Client: My target is the biotin carboxyl carrier protein subunit of a gammaproteobacterial acetyl-CoA carboxylase, possibly just one domain of it.

Target sequence: QHDIESHIAGNLWQVSVAEGTRVEAGDVLVILESMKMEIPLTAPVAGVVKEVRAQPGSPVRAGQRVVVIEEV

Starting nanobody: DVQLVESGGGVVQPGGSLRLSCVASGYTSSIVIMGWYRQAPGKEREKVAHILSNGNTRYADSAKGRFTISRDESKNTVYLQMNSLRPEDTAAYYCRALGRRKAREYWGQGTLVTVSS

In silico complex, binder last:
């Protein structure tokens, strides 16, 4: 199980996956915004999304868990 | 893969308007961001506007209040309405898309906009 954390403080613009979504390493999970730049947060491993804990439009902190992936 | 084709560029007088179109084809359901960049002669390419698949938009400071990005989901087309055009808007305008799979980036070939009297 992998907790996918934001590496920056900023805002969550878009969630690109849902619980049950199958992803590969490098796939976009969410789009973050910091200092007017869109920053994709990507999956580090292949797996299945177990949890999405972020809402579009909300702020995020560095280290905040936004997605949980169960590795396959 | 995704292909992007721009159209709508041309020559216009200061104060004029143009509407650019970018039609996406291929695996378009994977696109998470579409947007417009421009490159003026002798300058680096810069962001103009983009729209996320959820509808959120963002504009460069130079475009705010004059340009509007919009999307027709039924045609996989993104538009850039450019009003109150100025000579400094002269540039090649490029459509860009970011795909969800592998965060792949796609670019069109560009459309030329010239604003001159």
């Amino acid at each position: 199980q992998h907790d996918i954390e934001s590496h920056i403080a900023g805002n969550l613009w878009q969630v690109s996956v849902a619980e049950g979504t199958r992803v590969e390493a490098g796939d976009v999970l969410v789009i973050l915004e910091s200092m007017k730049m869109e920053i994709p947060l990507t999956a580090p491993v292949a797996g299945v999304v177990k949890e999405v804990r972020a809402q579009p439009g909300s702020p995020v902190r560095a280290g905040q868990r936004v997605v949980v992936i169960e590795e396959v | 893969d995704v292909q992007l084709v721009e159209s709508g560029g041309g020559v216009v007088q200061p104060g004029g308007s143009l509407r650019l179109s970018c039609v996406a084809s291929g695996y378009t359901s994977s696109i998470v961001i579409m947007g417009w960049y421009r490159q003026a002669p002798g300058k680096e390419r810069e962001k103009v506007a983009h729209i996320l698949s959820n509808g959120n938009t963002r504009y460069a400071d130079s475009a705010k209040g004059r340009f509007t990005i919009s999307r027709d989901e039924s045609k996989n087309t993104v538009y850039l309405q450019m009003n109150s055009l100025r000579p400094e808007d002269t540039a090649a305008y490029y459509c860009r898309a970011l795909g969800r799979r592998k965060a792949r980036e796609y670019w069109g070939q560009g459309t030329l906009v010239t604003v001159s009297s």

How does the nanobody sit?

Consultant: All the structures and effects I describe are computer predictions, and real binding may differ. Numbering is sequential along each chain. CDR1 and CDR2 cover target strand residues W13, Q14 and I31, while CDR3 follows the target loop from E24 to V28. Binder K47 and R96 form salt bridges with target E38.

Client: The first candidate combines N54A and R100K. In CDR2, N54 touches target Q14 and hydrogen-bonds to the W13 backbone. In CDR3, R100 lies against target S16 and V28. Is binding left intact?

Consultant: Yes, it is predicted to be essentially untouched. Both side-chain interactions, the W13 bond and the S16/V28 packing, disappear, but the backbone bonds to target Q14 and V28 remain. Lysine may substitute adequately because it is also long and positive. The start remains the working design.

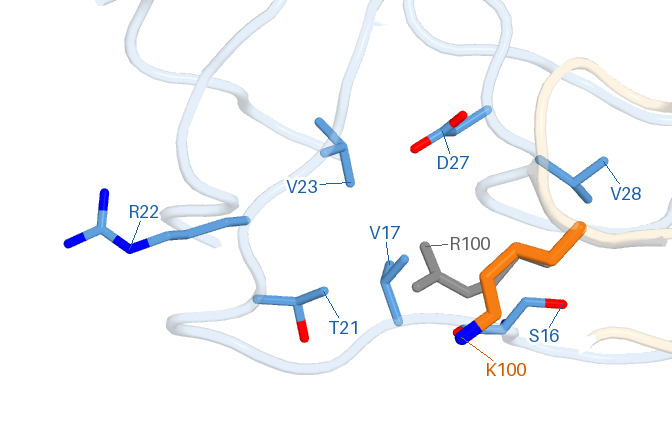
R100K near target S16, D27 and V28, with the old side chain gray, the new one orange and target residues blue. The close-ups each come from a single predicted structure, whose polar contacts are dashed; some don't hold up in repeat predictions, and the text doesn't count them.

Client: Take V32I with L52F. V32 in CDR1 makes a backbone bond to target Q14, and L52 in CDR2 rests on target W13, Q14 and I31. Is this variant expected to bind less well?

Consultant: No, better binding is predicted, and both mutations are kept. I32 adds contact with target S16, V28 and I31, while F52 retains leucine's partners. Some contacts go, including the K47 salt bridge. Larger hydrophobic groups probably fill this surface better, though the pair shares the credit.

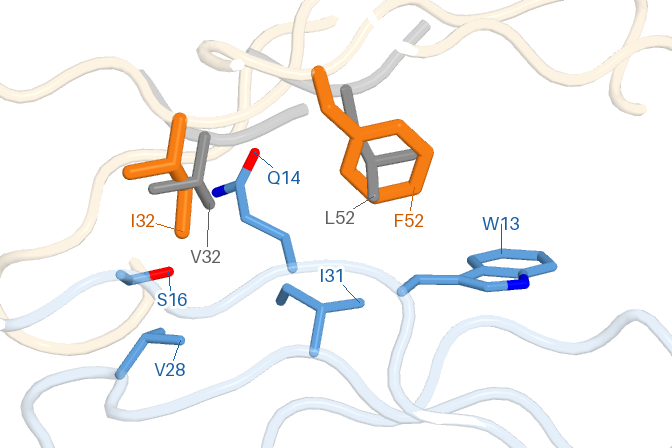
V32I and L52F beside target W13, Q14, S16, V28 and I31.

Client: R58 in CDR2 now leans on target W13, and A103 in CDR3 grazes target G26, V28 and T42. Would R58V with A103S tighten or loosen the grip?

Consultant: Loosen it, by prediction. V58 still meets target W13 and S103 bonds to the G26 backbone, but binder K102 loses its salt bridge to target E24, and I32 leaves target S16. Either mutation could be responsible, and neither stays.

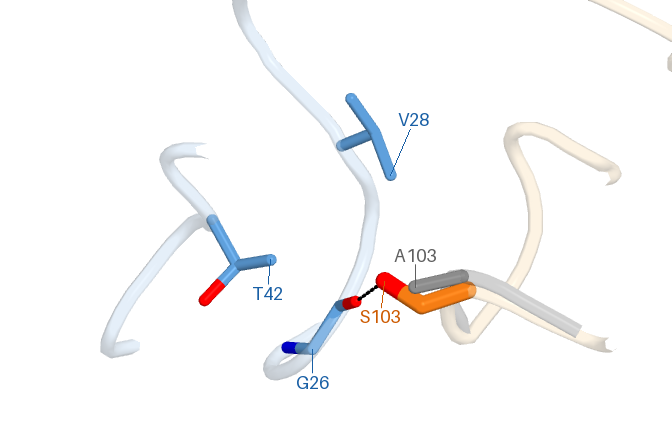
A103S with target G26, V28 and T42.

Client: I33 in CDR1 sits against target I31. Does I33V leave binding intact?

Consultant: No, it is predicted to impair binding. Valine only brushes target I31 and E38. With one carbon fewer, it probably leaves a gap, so we keep isoleucine.

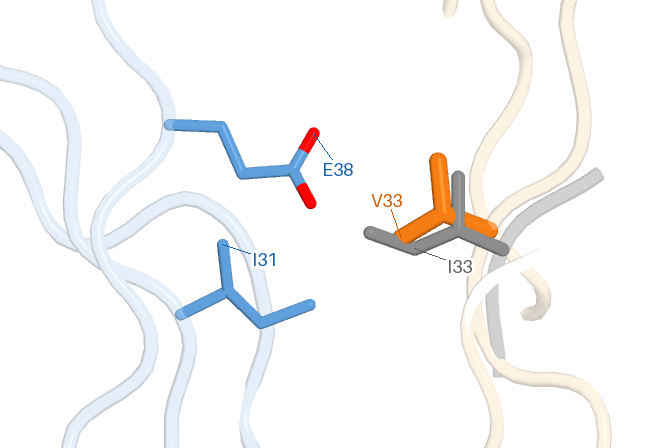
I33V facing target I31 and E38.

Client: Consider S53Q with K102R. S53 in CDR2 bonds to target Q14 through side chain and backbone. K102 in CDR3 pairs with target E24 and bonds to A25 and D27. Should I anticipate a drop in predicted binding?

Consultant: Yes, weaker binding is predicted, so both are dropped. Only the backbone bonds to target Q14 and D27 survive. The larger side chains may misplace their polar ends, but this candidate cannot tell us which matters.

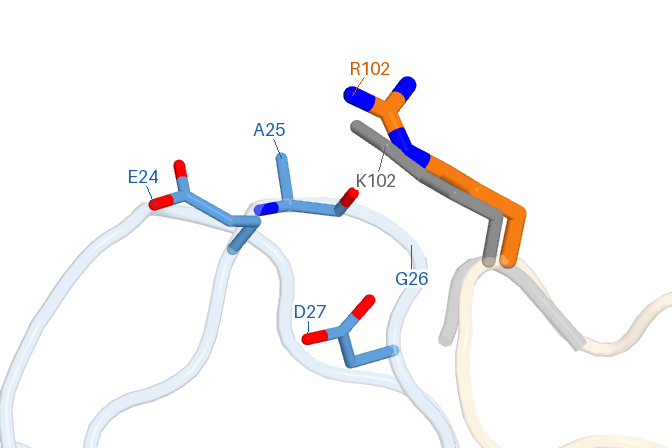
K102R alongside target E24, A25, G26 and D27.

Client: Would R58Y, replacing the arginine against target W13, tighten or loosen the grip?

Consultant: It is expected to tighten it, and joins the working design. Y58 touches both target W13 and K36, and the K47 bridge to target E38 returns, although binder residues 32 and 53 lose their backbone bonds to Q14. An aromatic ring plausibly suits the tryptophan and the lysine's carbon chain, and removes a positive charge near that lysine.

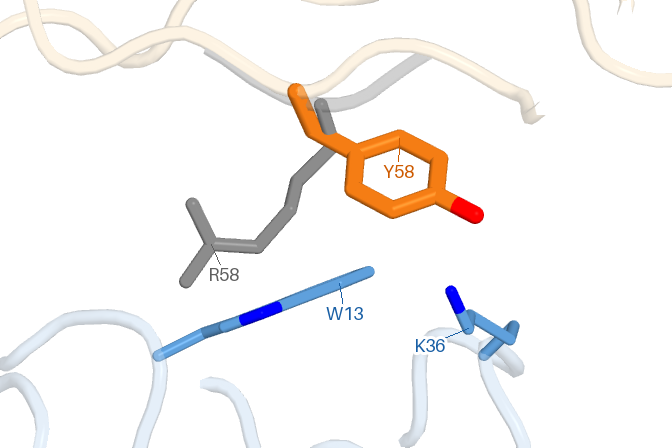
R58Y next to target W13 and K36.

Client: A103 still only skims target G26, V28 and T42. Does A103L leave binding intact?

Consultant: No, predicted binding suffers greatly. Leucine reaches target V28 and P40, but neighbouring K102 loses its bond to the target A25 backbone. The bulk may push CDR3 out of position, so alanine stays.

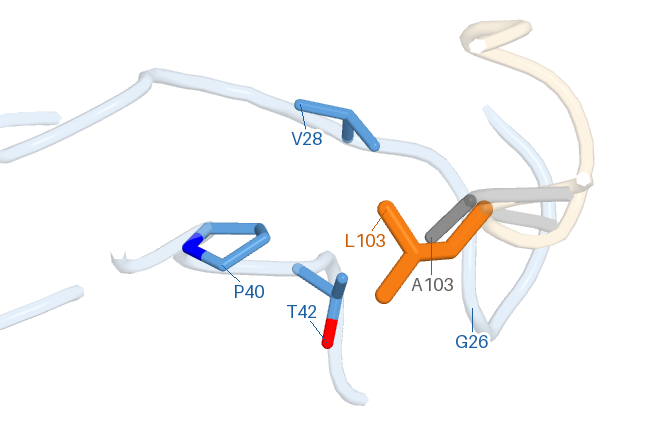
A103L among target G26, V28, P40 and T42.

Client: S53 retains a hydrogen bond to target Q14. Would one expect S53N to bind less well?

Consultant: No, better binding is expected, and we adopt it. Asparagine also bonds to target Q14, so the contacts alone do not explain the gain.

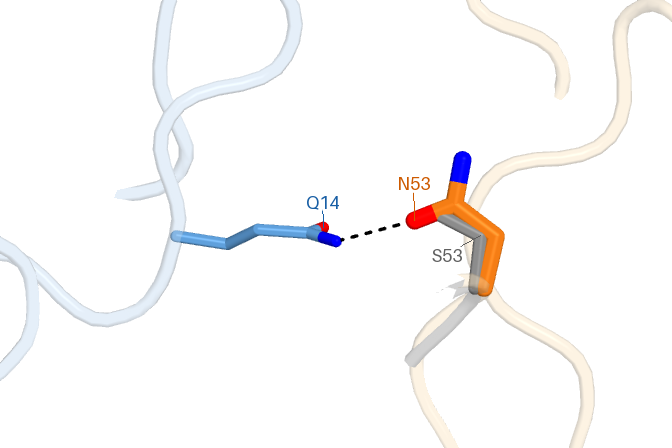
S53N beside target Q14.

Client: In CDR3, R96 pairs with target E38. R100 touches target S16 and V28 and now forms a salt bridge with D27. Would R96Y with R100H tighten or loosen the grip?

Consultant: Loosen it greatly, the prediction says. Y96 finds no stable partner. H100 touches target D27 and bonds to the V28 backbone, but both salt bridges vanish. Binder H50 trades target W13 for E38, and N53 releases target Q14. Removing positive charges opposite acidic residues is a likely cause, and both arginines stay.

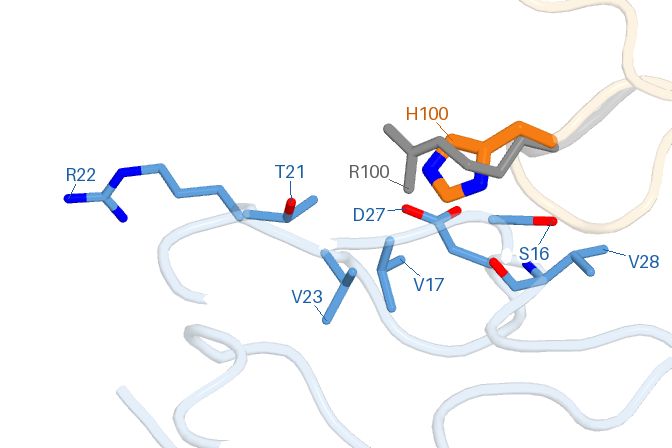
R100H near target S16, V17, D27 and V28.

Client: F52 covers target W13, Q14 and I31. Does reverting it, F52L, leave binding intact?

Consultant: No, the modelled binding weakens. Leucine here misses target I31. The K47 salt bridge and the N53 side-chain bond also go, although backbone bonds to target Q14 return. Phenylalanine apparently spans this patch better, so it remains.

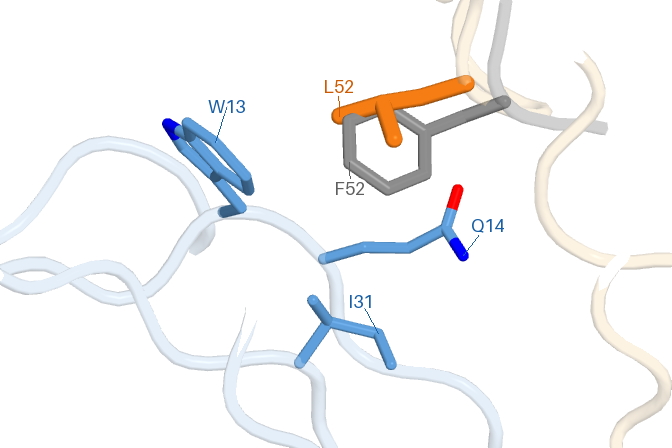
F52L against target W13, Q14 and I31.

Client: What about I33K with R100I? I33 contacts target I31 and E38, and R100 contacts target S16, D27 and V28. Is this pair predicted to bind less well than the working design?

Consultant: Yes, much weaker binding is predicted, and neither mutation is kept. K33 bridges to target E38 but leaves I31, which binder F52 also loses. I100 holds only target V28, while binder R101 engages target E24 and D27. The new salt bridges seemingly cannot repay the lost packing and the missing arginine.

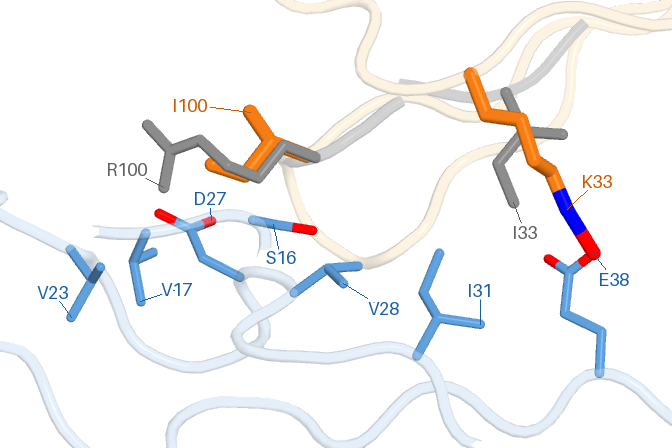
I33K and R100I with target S16, D27, V28, I31 and E38.

Client: Would R96A alone, replacing the arginine paired with target E38, tighten or loosen the grip?

Consultant: It is predicted to loosen it sharply. Alanine makes no lasting target contact, and a new bridge from binder R101 to target D27 does not compensate. This isolates position 96 and suggests its charge pair is an anchor, so R96 stays.

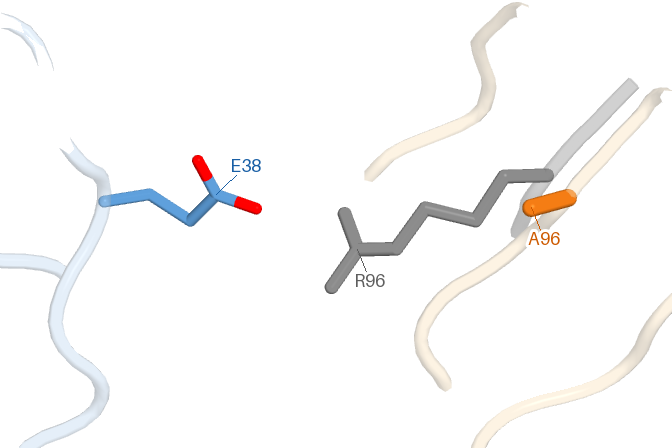
R96A opposite target E38.

Client: K102 currently bonds to the target A25 backbone and, through its own backbone, to target D27. Does K102R alone leave binding intact?

Consultant: Yes, the computed binding is about the same, so the working design stands. Arginine keeps the D27 bond and loses the A25 one. That hints that S53Q caused the earlier paired loss, though the background has since changed.

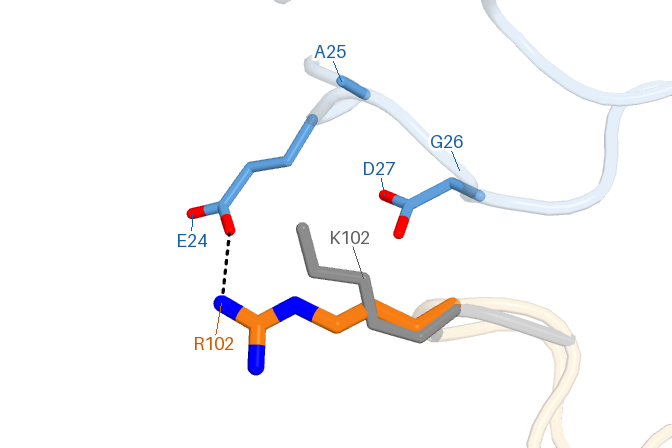
K102R by the target loop of E24, A25, G26 and D27.

Client: R100T replaces the arginine contacting target S16, D27 and V28. Would one anticipate the modelled binding to decline?

Consultant: Yes, that is the prediction, so arginine stays. Threonine retains only the backbone bond to target V28, while binder R101 picks up target D27. Since lysine was tolerated in a paired mutation, length and positive charge probably matter here.

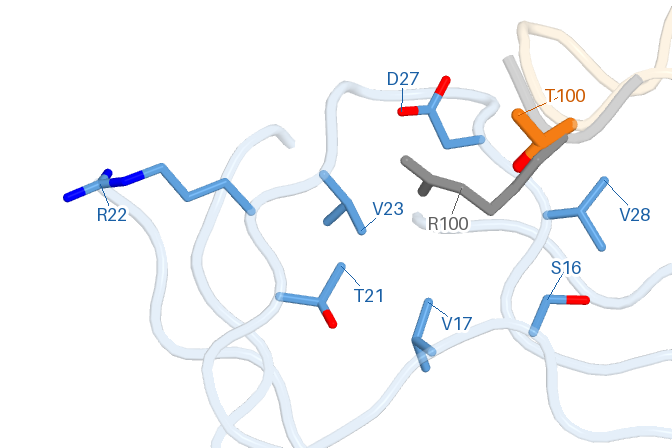
R100T near target S16, V17, D27 and V28.

Client: N54 now scarcely meets target Q14, and G99 in CDR3 just brushes target V28. Would N54E with G99S tighten or loosen the grip?

Consultant: Tighten it, according to the prediction, and both are carried forward. E54 lies against target Q14 and hydrogen-bonds to it, while S99 remains marginal at V28. Glutamate's reach may help, or serine may steady the loop; their effects are not separated.

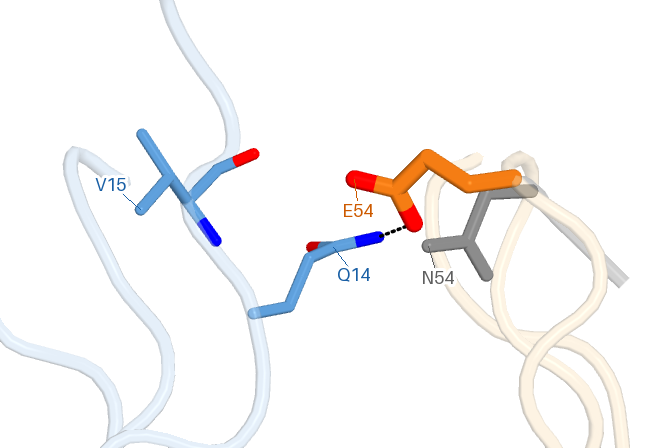
N54E with target Q14 and V15.

Client: F52Y adds a hydroxyl to the ring resting on target W13, Q14 and I31. Is binding left intact?

Consultant: No, it is predicted to be severely impaired. Tyrosine keeps target W13 and Q14 but loses I31, and binder N53 loses its Q14 bond. The hydroxyl may fit poorly against this hydrophobic patch and shift the ring. F52 stays.

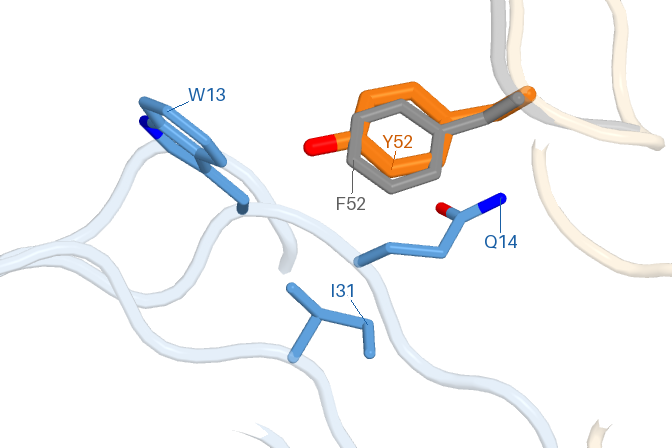
F52Y with target W13, Q14 and I31.

Client: Which design comes out best overall?

Consultant: The one carrying V32I, L52F, S53N, N54E, R58Y and G99S. It is predicted to bind far better than the start, with a confidently modelled interface.

Final sequence: DVQLVESGGGVVQPGGSLRLSCVASGYTSSIIIMGWYRQAPGKEREKVAHIFNEGNTYYADSAKGRFTISRDESKNTVYLQMNSLRPEDTAAYYCRALSRRKAREYWGQGTLVTVSS

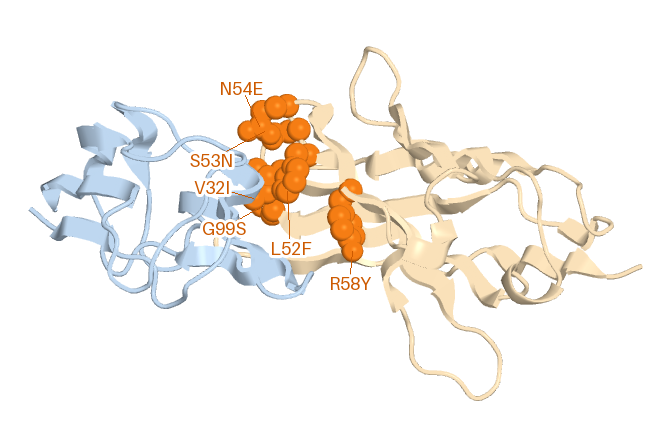
The final complex, with the target pale blue, the binder pale orange and side chains differing from the start as orange spheres.

Client: What does this target want from a binder?

Consultant: The predictions favor close hydrophobic cover of target W13, V28 and I31, supplied by binder I32, I33, F52 and Y58. They favor polar partners for target Q14, here N53 and E54. They also favor long, positive side chains facing the target's acids: R96 at E38, R100 at D27, and lysine or arginine at 102 beside the E24 loop. They argue against shrinking 33 or 52, adding a hydroxyl to F52, putting leucine's bulk at 103, or removing the charge at 96 or 100.